# Minibinder design against a Nocardioides family 2 glycosyl transferase

Target sequence (possibly a single domain of the protein): MTVHPPEPDSTALMAELAAARAELAQLRTAQEQVAEREAELVAARDAAERIARTLSEALADRVRIDAAGRGRGSGLLKGRQKPVTRDEEAQLELIRGSELWDAAWYLRTYPDVIELGEDPALHFVRHPYYPVRHPSPRFDVRQYLIDHPDAVEQRINPLVHFLLTPESQGADAYPPKPR

Starting binder: GRRRVVFYLRVEFGGEVHERFVAVDIDEDGDEDEINKEIIRQAEEEMEEVPPEIRKEFLKRLRKMLRQ

Here is the predicted structure of the unmutated complex.
């Protein structure tokens, strides 16, 4: 009789090791499947974002052309909109001249505005407080109104309120970007 | 004394977050219950554009804030 190797021939330990290895292989396969699905979702999201960006930029260009006074009925805007008041025209001039206003971003961020068929800048002027909407990713309306409750008290559009202050000169964001 | 106060209201309704700023004028020398009734009255007038079901939630939130 030779040998036996009680310690080297530990059948229960070998079975547990084999079971652990099988479980690890199953977990790796599951991880690979999750990663593949995530990559597919990211690719689909990226494709949809490119389409939305392209379409929103084209739409914003068309609205800009119509607003520049070539509205011979070729624009997207409807004749059913309430007439623009003098005060609203002044606000529009300030907003449209600001780098803090991004019409394409506004339209793709708030697609209900597209469905209404309104000029996005005019929509932003006419709906300053509900729902809270931002004029671009660089201007946080919520934070601005927390910081400047007098804009709420006077019912002034938050971007217009900011643009009438000296601090807006040269500003590329609100709140200012951290360094 | 008379003072203007701004409230920031944030509620969830229909799985979405809704938020609104409202401004009210109060007389701090008045009875607290009457001050709170006036706050609610003015806030409701300020939220005419808000759909009624959401406006109700905003007013519910405001009443809760006034009890604190």
């Amino acid at each position: 009789m030779t040998v036996h190797p009680p310690e080297p021939d530990s059948t229960a330990l070998m079975a547990e090791l084999a079971a652990a290895r099988a479980e690890l292989a199953q977990l790796r396969t599951a991880q690979e499947q999750v990663a593949e699905r995530e990559a597919e979702l990211v690719a689909a999201r990226d494709a949809a974002e490119r389409i939305a960006r392209t379409l929103s930029e084209a739409l914003a260009d068309r609205v800009r052309i119509d607003a520049a006074g070539r509205g011979r009925g070729s624009g997207l805007l409807k004749g059913r909109q309430k007439p623009v008041t003098r005060d609203e025209e002044a606000q529009l001039e300030l907003i449209r001249g600001s780098e803090l206003w991004d019409a394409a971003w506004y339209l793709r961020t708030y697609p209900d505005v597209i469905e209404l068929g309104e000029d996005p800048a005019l929509h932003f002027v006419r709906h300053p407080y509900y729902p809270v909407r931002h004029p671009s990713p660089r201007f946080d309306v919520r934070q601005y109104l927390i910081d400047h409750p007098d804009a709420v008290e006077q019912r002034i559009n938050p971007l217009v309120h900011f643009l009438l202050t000296p601090e807006s000169q040269g500003a590329d964001a609100y709140p200012p970007k951290p360094r | 004394g008379r003072r203007r106060v701004v409230f920031y209201l944030r509620v969830e309704f229909g799985g979405e977050v809704h938020e609104r700023f409202v401004a009210v004028d109060i007389d701090e020398d008045g009875d607290e219950d009457e001050i709170n009734k006036e706050i609610i009255r003015q806030a409701e007038e300020e939220m005419e554009e808000v759909p009624p079901e959401i406006r109700k939630e905003f007013l519910k939130r405001l009443r809760k804030m006034l009890r604190q």

All structures and outcomes below were computed, and none was verified by experiment.

## Glu19→Met

Glu19→Met was predicted to destabilize the complex greatly. Glu19, on the binder's second strand, had lain against the target's Val132 and formed a salt bridge with its Arg142. The candidate could not be placed reliably, so its new contacts were unknown. Methionine offers packing but no charge, which suggested that the salt bridge mattered.

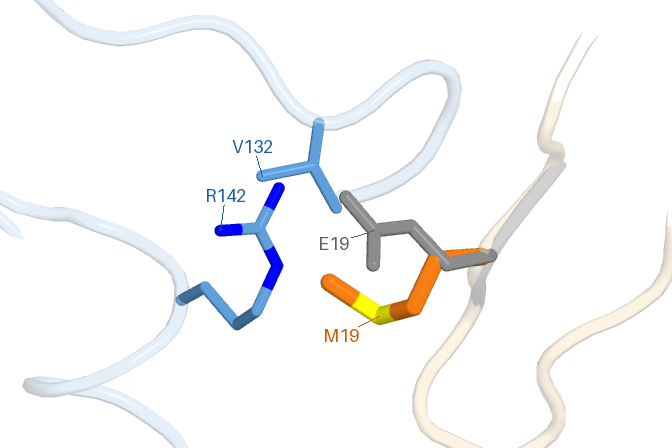
Glu19→Met overlaid on the earlier pose near target Val132 and Arg142, with the old side chain gray, the new one orange and target residues blue. Here and below, any dashes link polar atoms that lie close in one sampled model; the discussion ignores those that don't recur across predictions.

## Arg20→Glu

A large predicted destabilization followed Arg20→Glu. Arg20, also on the second strand, had rested against the target's loop residues Tyr129 and Tyr130. No dependable pose emerged, but a shorter, acidic side chain was probably a poor partner for these aromatic rings.

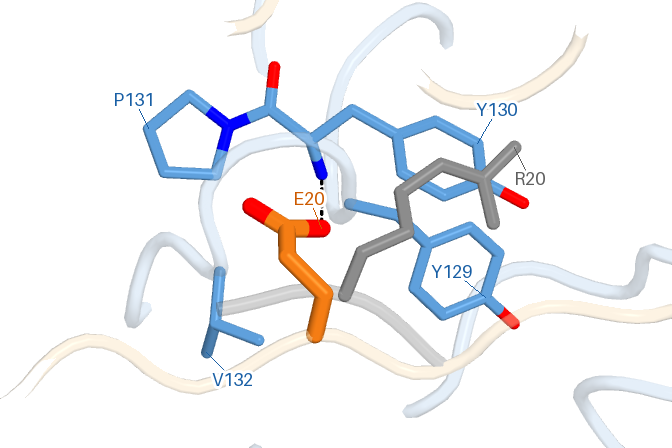
Arg20→Glu beside target Tyr129, Tyr130, Pro131 and Val132.

## Glu46→Ala

Glu46→Ala was predicted to destabilize the complex. Glu46, in the binder's first helix, had made a salt bridge with the target's Arg155. The new binding mode was uncertain, though alanine could supply neither the charge nor the reach for that pairing.

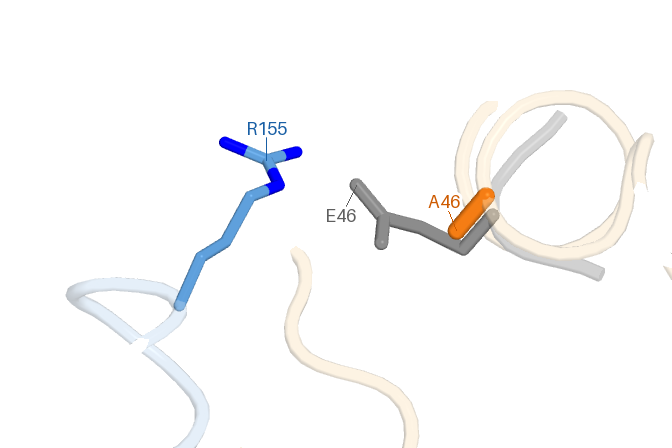
Glu46→Ala near target Arg155.

## Tyr8→Trp/Arg20→Asp/Phe58→Leu

Together, Tyr8→Trp/Arg20→Asp/Phe58→Leu were predicted to destabilize the complex severely. Tyr8, on the first strand, had packed against and hydrogen-bonded to the target's Arg142, while Phe58, in the second helix, had touched its Tyr130. An acid at binder position 20 was again a suspect, but with three changes and no trustworthy pose, the cause stayed open.

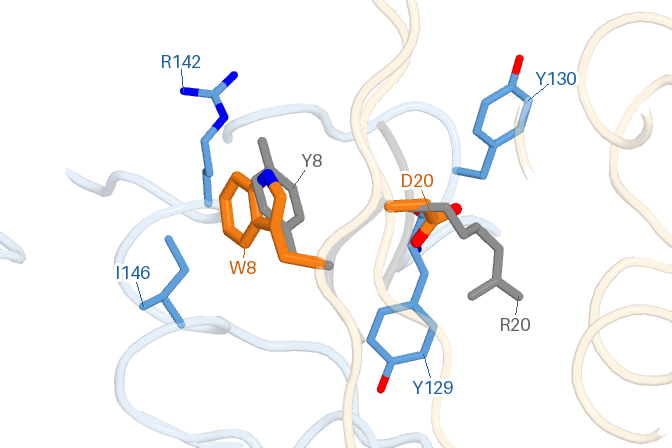
Arg20→Asp and Tyr8→Trp overlaid on the earlier pose near target Tyr129, Tyr130, Arg142 and Ile146.

## Arg4→Gly/Tyr8→Leu/Phe21→Ile

The candidate with Arg4→Gly/Tyr8→Leu/Phe21→Ile was predicted to form a much less stable complex. Arg4, on the first strand, had leaned on the target's Glu153, and Phe21, on the second, had covered its Arg142, Leu145, Ile146 and Val152. The placement became uncertain. All three replacements were smaller, so lost packing was a plausible shared cause.

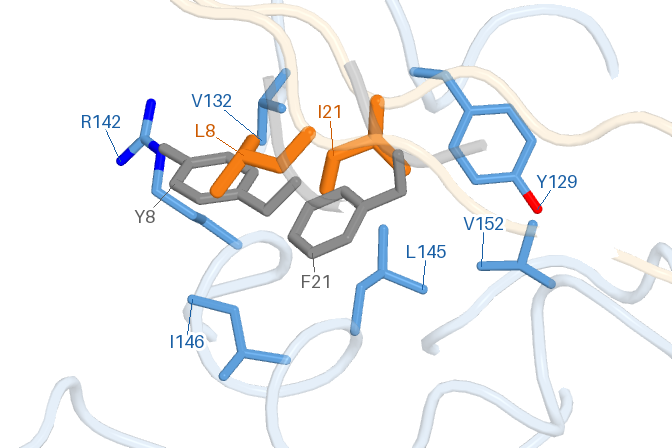
Phe21→Ile and Tyr8→Leu near target Tyr129, Val132, Arg142, Leu145, Ile146 and Val152.

## Glu46→Asn

Predicted stability fell with Glu46→Asn, and the pose was unresolved. Asparagine can hydrogen-bond, but it is neutral and shorter than glutamate. Polarity alone apparently could not replace the salt bridge to the target's Arg155.

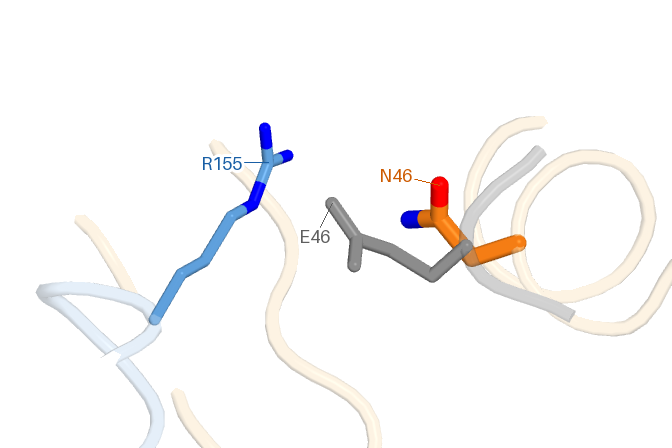
Glu46→Asn near target Arg155.

## Pro51→Trp

Pro51→Trp was predicted to destabilize the complex sharply, leaving no reliable placement. Pro51, in the loop between the binder's helices, had sat against the target's Tyr130. Tryptophan may have crowded that ring, or the loop may have needed proline's rigidity.

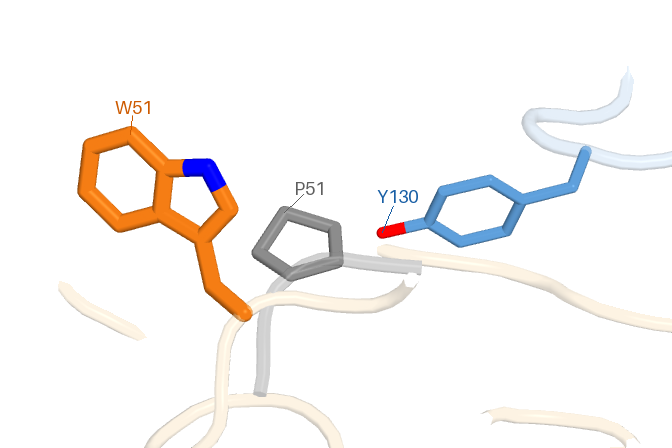
Pro51→Trp beside target Tyr130.

## Glu46→Lys

With Glu46→Lys, the predicted destabilization was large. Its contacts could not be determined, but a positive charge where glutamate had paired with the target's Arg155 would be expected to turn attraction into repulsion.

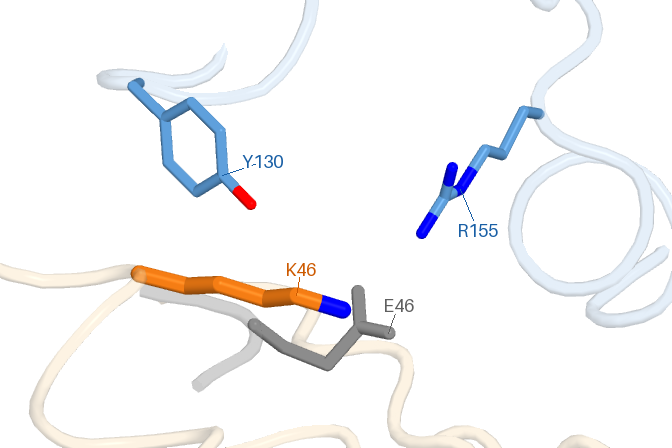
Glu46→Lys near target Tyr130 and Arg155.

## Val6→Leu/Phe21→Ile/Glu46→Asn

Val6→Leu/Phe21→Ile/Glu46→Asn was predicted to destabilize the complex. Val6, on the first strand, had fitted against the target's Pro149, Val152 and Glu153. The pose was again uncertain. Glu46→Asn had been unfavorable alone, so this candidate said little about the two hydrophobic substitutions.

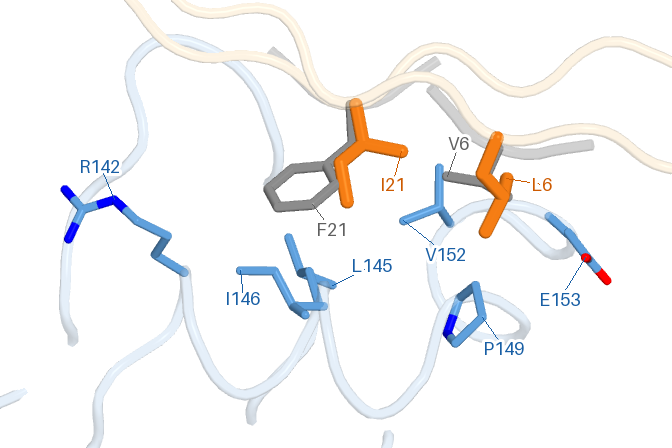
Phe21→Ile and Val6→Leu overlaid on the earlier pose near target Arg142, Leu145, Ile146, Pro149, Val152 and Glu153.

## Glu46→Ser

Glu46→Ser was predicted to leave the complex far less stable. Serine, like alanine and asparagine, cannot form a salt bridge with the target's Arg155. Without a dependable pose, it was unclear why it fared worse than they had.

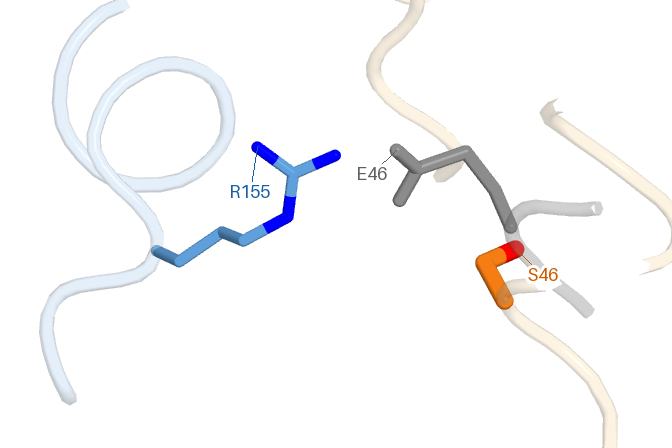
Glu46→Ser near target Arg155.

## His18→Gln/Ile26→Val/Val50→Ile

The combination His18→Gln/Ile26→Val/Val50→Ile was predicted to destabilize the complex. His18, on the second strand, had hydrogen-bonded to the target's Tyr130, and Val50, in the loop, had packed against the same residue. Ile26 had made no lasting target contact. The fit around Tyr130 may have suffered, but the candidate had no settled pose and the substitutions could not be separated.

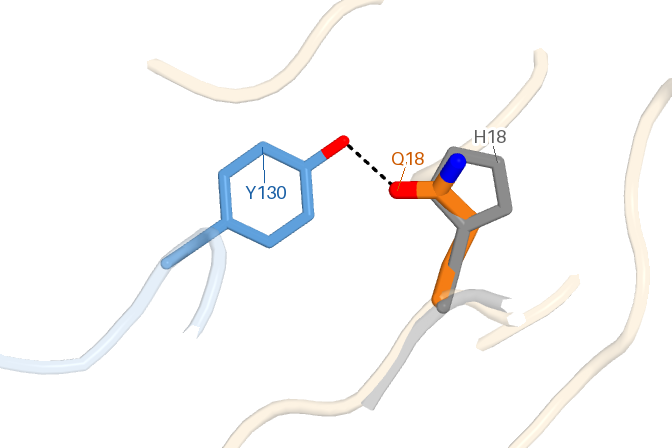
His18→Gln beside target Tyr130.

## Arg4→His

Arg4→His was predicted to stabilize the complex. Histidine packed against the target's Glu153 just as arginine had, so the contacts did not explain the gain. This candidate replaced the starting design as the running best.

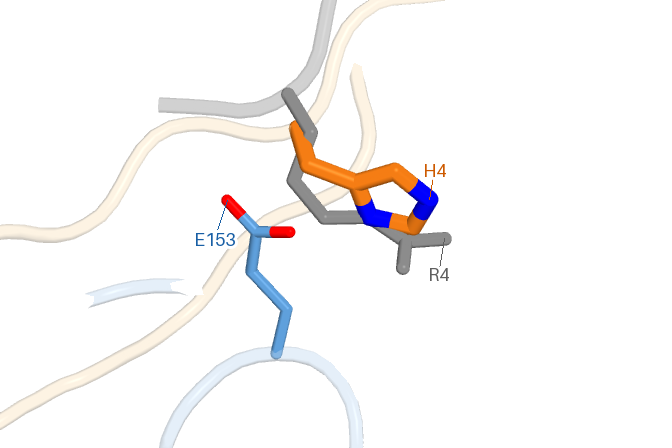
Arg4→His beside target Glu153.

## His18→Ile/Glu19→Ser/Phe58→Tyr

Relative to the new running best, His18→Ile/Glu19→Ser/Phe58→Tyr was predicted to destabilize the complex greatly. Isoleucine could not keep His18's hydrogen bond to the target's Tyr130, serine lacked the charge to pair with its Arg142, and tyrosine added a hydroxyl where Phe58 had met Tyr130. No clear pose emerged. Losing Glu19 was a likely contributor, given the earlier methionine result.

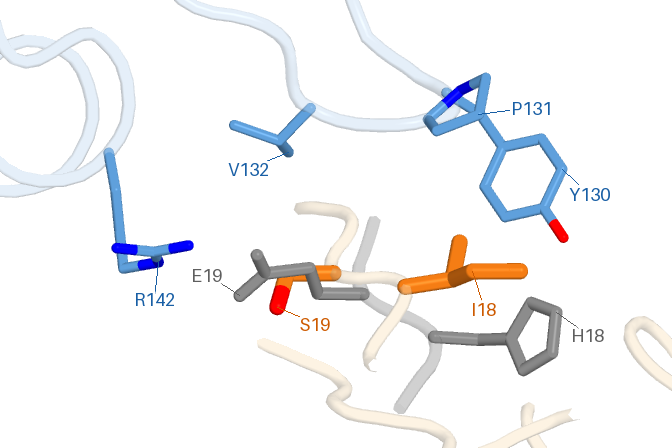
Glu19→Ser and His18→Ile overlaid on the earlier pose near target Tyr130, Pro131, Val132 and Arg142.

## Arg20→Met

Arg20→Met brought a predicted stabilization and joined His4 in the running best. Arginine had touched the target's Tyr129 and Tyr130, whereas methionine touched only Tyr130. The neighboring binder residue Phe21 now packed on Tyr129 and made a backbone-to-backbone hydrogen bond with it, while His18 lost its hydrogen bond to Tyr130.

A flexible, nonpolar side chain may have let the strand settle closer to the target's loop. The result also suggested that glutamate had fared badly here because of its own charge or shape, since arginine's positive charge was dispensable.

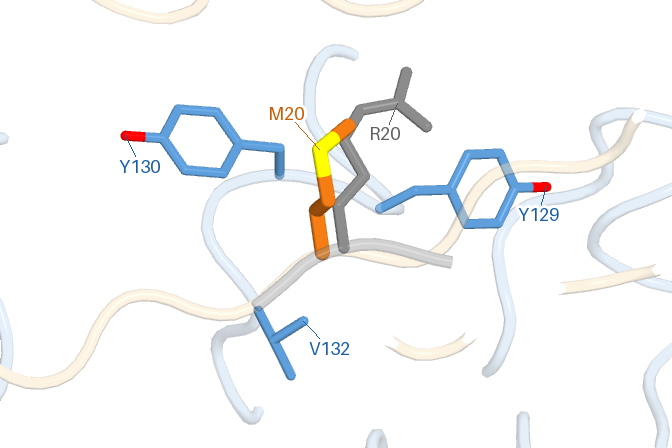
Arg20→Met beside target Tyr129, Tyr130 and Val132.

## Glu19→Leu

Glu19→Leu was predicted to destabilize the complex strongly, and the candidate could not be positioned with confidence. Leucine might suit the target's Val132 but cannot balance the charge of its Arg142. As with methionine, hydrophobic bulk seemed no substitute for the salt bridge.

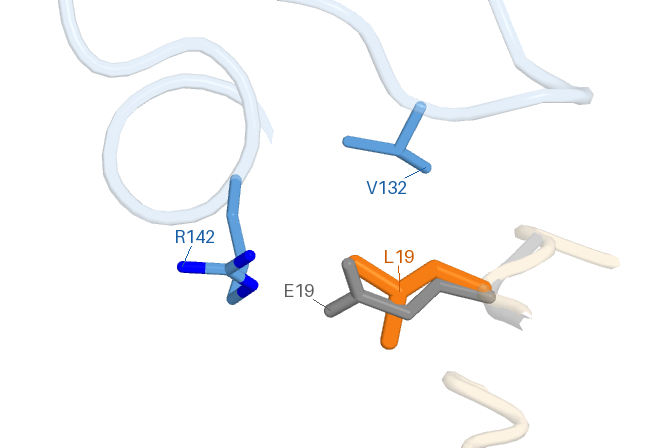
Glu19→Leu overlaid on the earlier pose near target Val132 and Arg142.

## His4→Arg/Glu38→Ala/Lys60→Ala

His4→Arg/Glu38→Ala/Lys60→Ala was predicted to stabilize the complex, and all three substitutions were carried forward with Met20. The restored Arg4 kept the packing on the target's Glu153 and added a hydrogen bond to its backbone, despite lying near the like-charged Arg155. Binder positions 38 and 60, in the first and second helices, had no persistent target contact before or after.

The hydrogen bond may have helped, and alanine may have steadied the helices. No single substitution could be credited, particularly as histidine had earlier outperformed arginine at position 4.

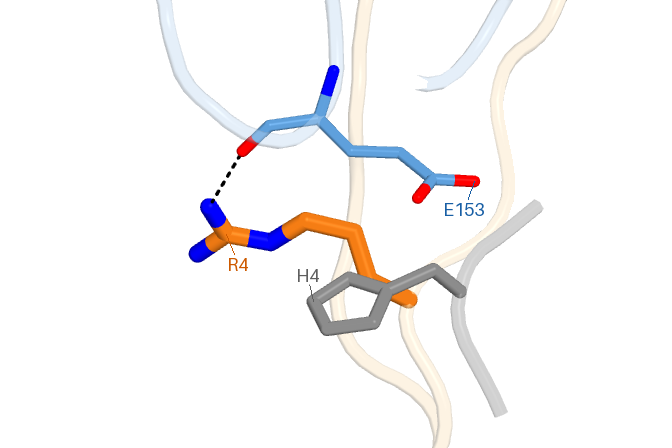
His4→Arg beside target Glu153.

## Val6→Tyr/Glu19→Lys/Val22→Phe

For Val6→Tyr/Glu19→Lys/Val22→Phe, the prediction was a large destabilization. Lysine put a positive charge where Glu19 had paired with the target's Arg142. Large rings replaced Val6, which had packed on the target's Pro149, Val152 and Glu153, and second-strand Val22, which had only grazed Val152. Repulsion and crowding were both plausible, but no reliable pose distinguished them.

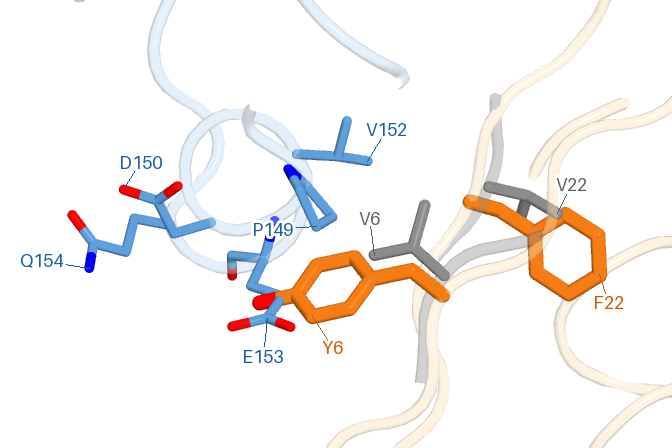
Val6→Tyr and Val22→Phe overlaid on the earlier pose near target Pro149, Asp150, Val152, Glu153 and Gln154.

## The resulting design

The best design overall differed from the start by Arg20→Met/Glu38→Ala/Lys60→Ala, with position 4 back at arginine. It was predicted to form a far more stable complex, and its interface was modelled with confidence.

Final binder: GRRRVVFYLRVEFGGEVHEMFVAVDIDEDGDEDEINKAIIRQAEEEMEEVPPEIRKEFLARLRKMLRQ

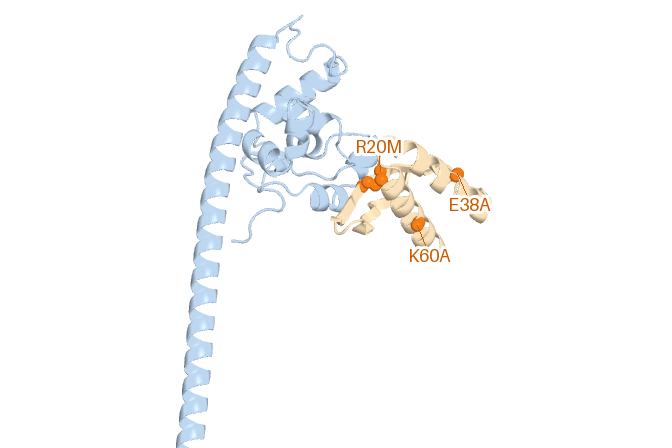
The whole final complex, with the target pale blue, the binder pale orange and side chains that differ from the start as orange spheres.

## What the target wants from a binder

The predictions favored glutamate at binder positions 19 and 46, forming salt bridges with the target's Arg142 and Arg155. Every candidate that replaced either one was predicted to be less stable.

Around the target's Tyr130, they favored nonpolar packing from binder Met20, Val50, Pro51 and Phe58. Nearby, binder Glu49 hydrogen-bonded to the target's His127.

Binder Phe21 made the broadest contact, spanning the target's Tyr129, Val132, Arg142, Leu145, Ile146 and Val152 and bonding to the Tyr129 backbone. Binder Tyr8 packed on Arg142, Val6 on Pro149, Val152 and Glu153, and Ala23 on Val152. This arrangement suggested aromatics at positions 8 and 21 and small hydrophobics at 6 and 23, although none was varied alone. Position 4, beside the target's Glu153, accommodated histidine or arginine.

The predictions argued against neutral or positive side chains at binder positions 19 and 46, an acid at position 20, and tryptophan in place of Pro51.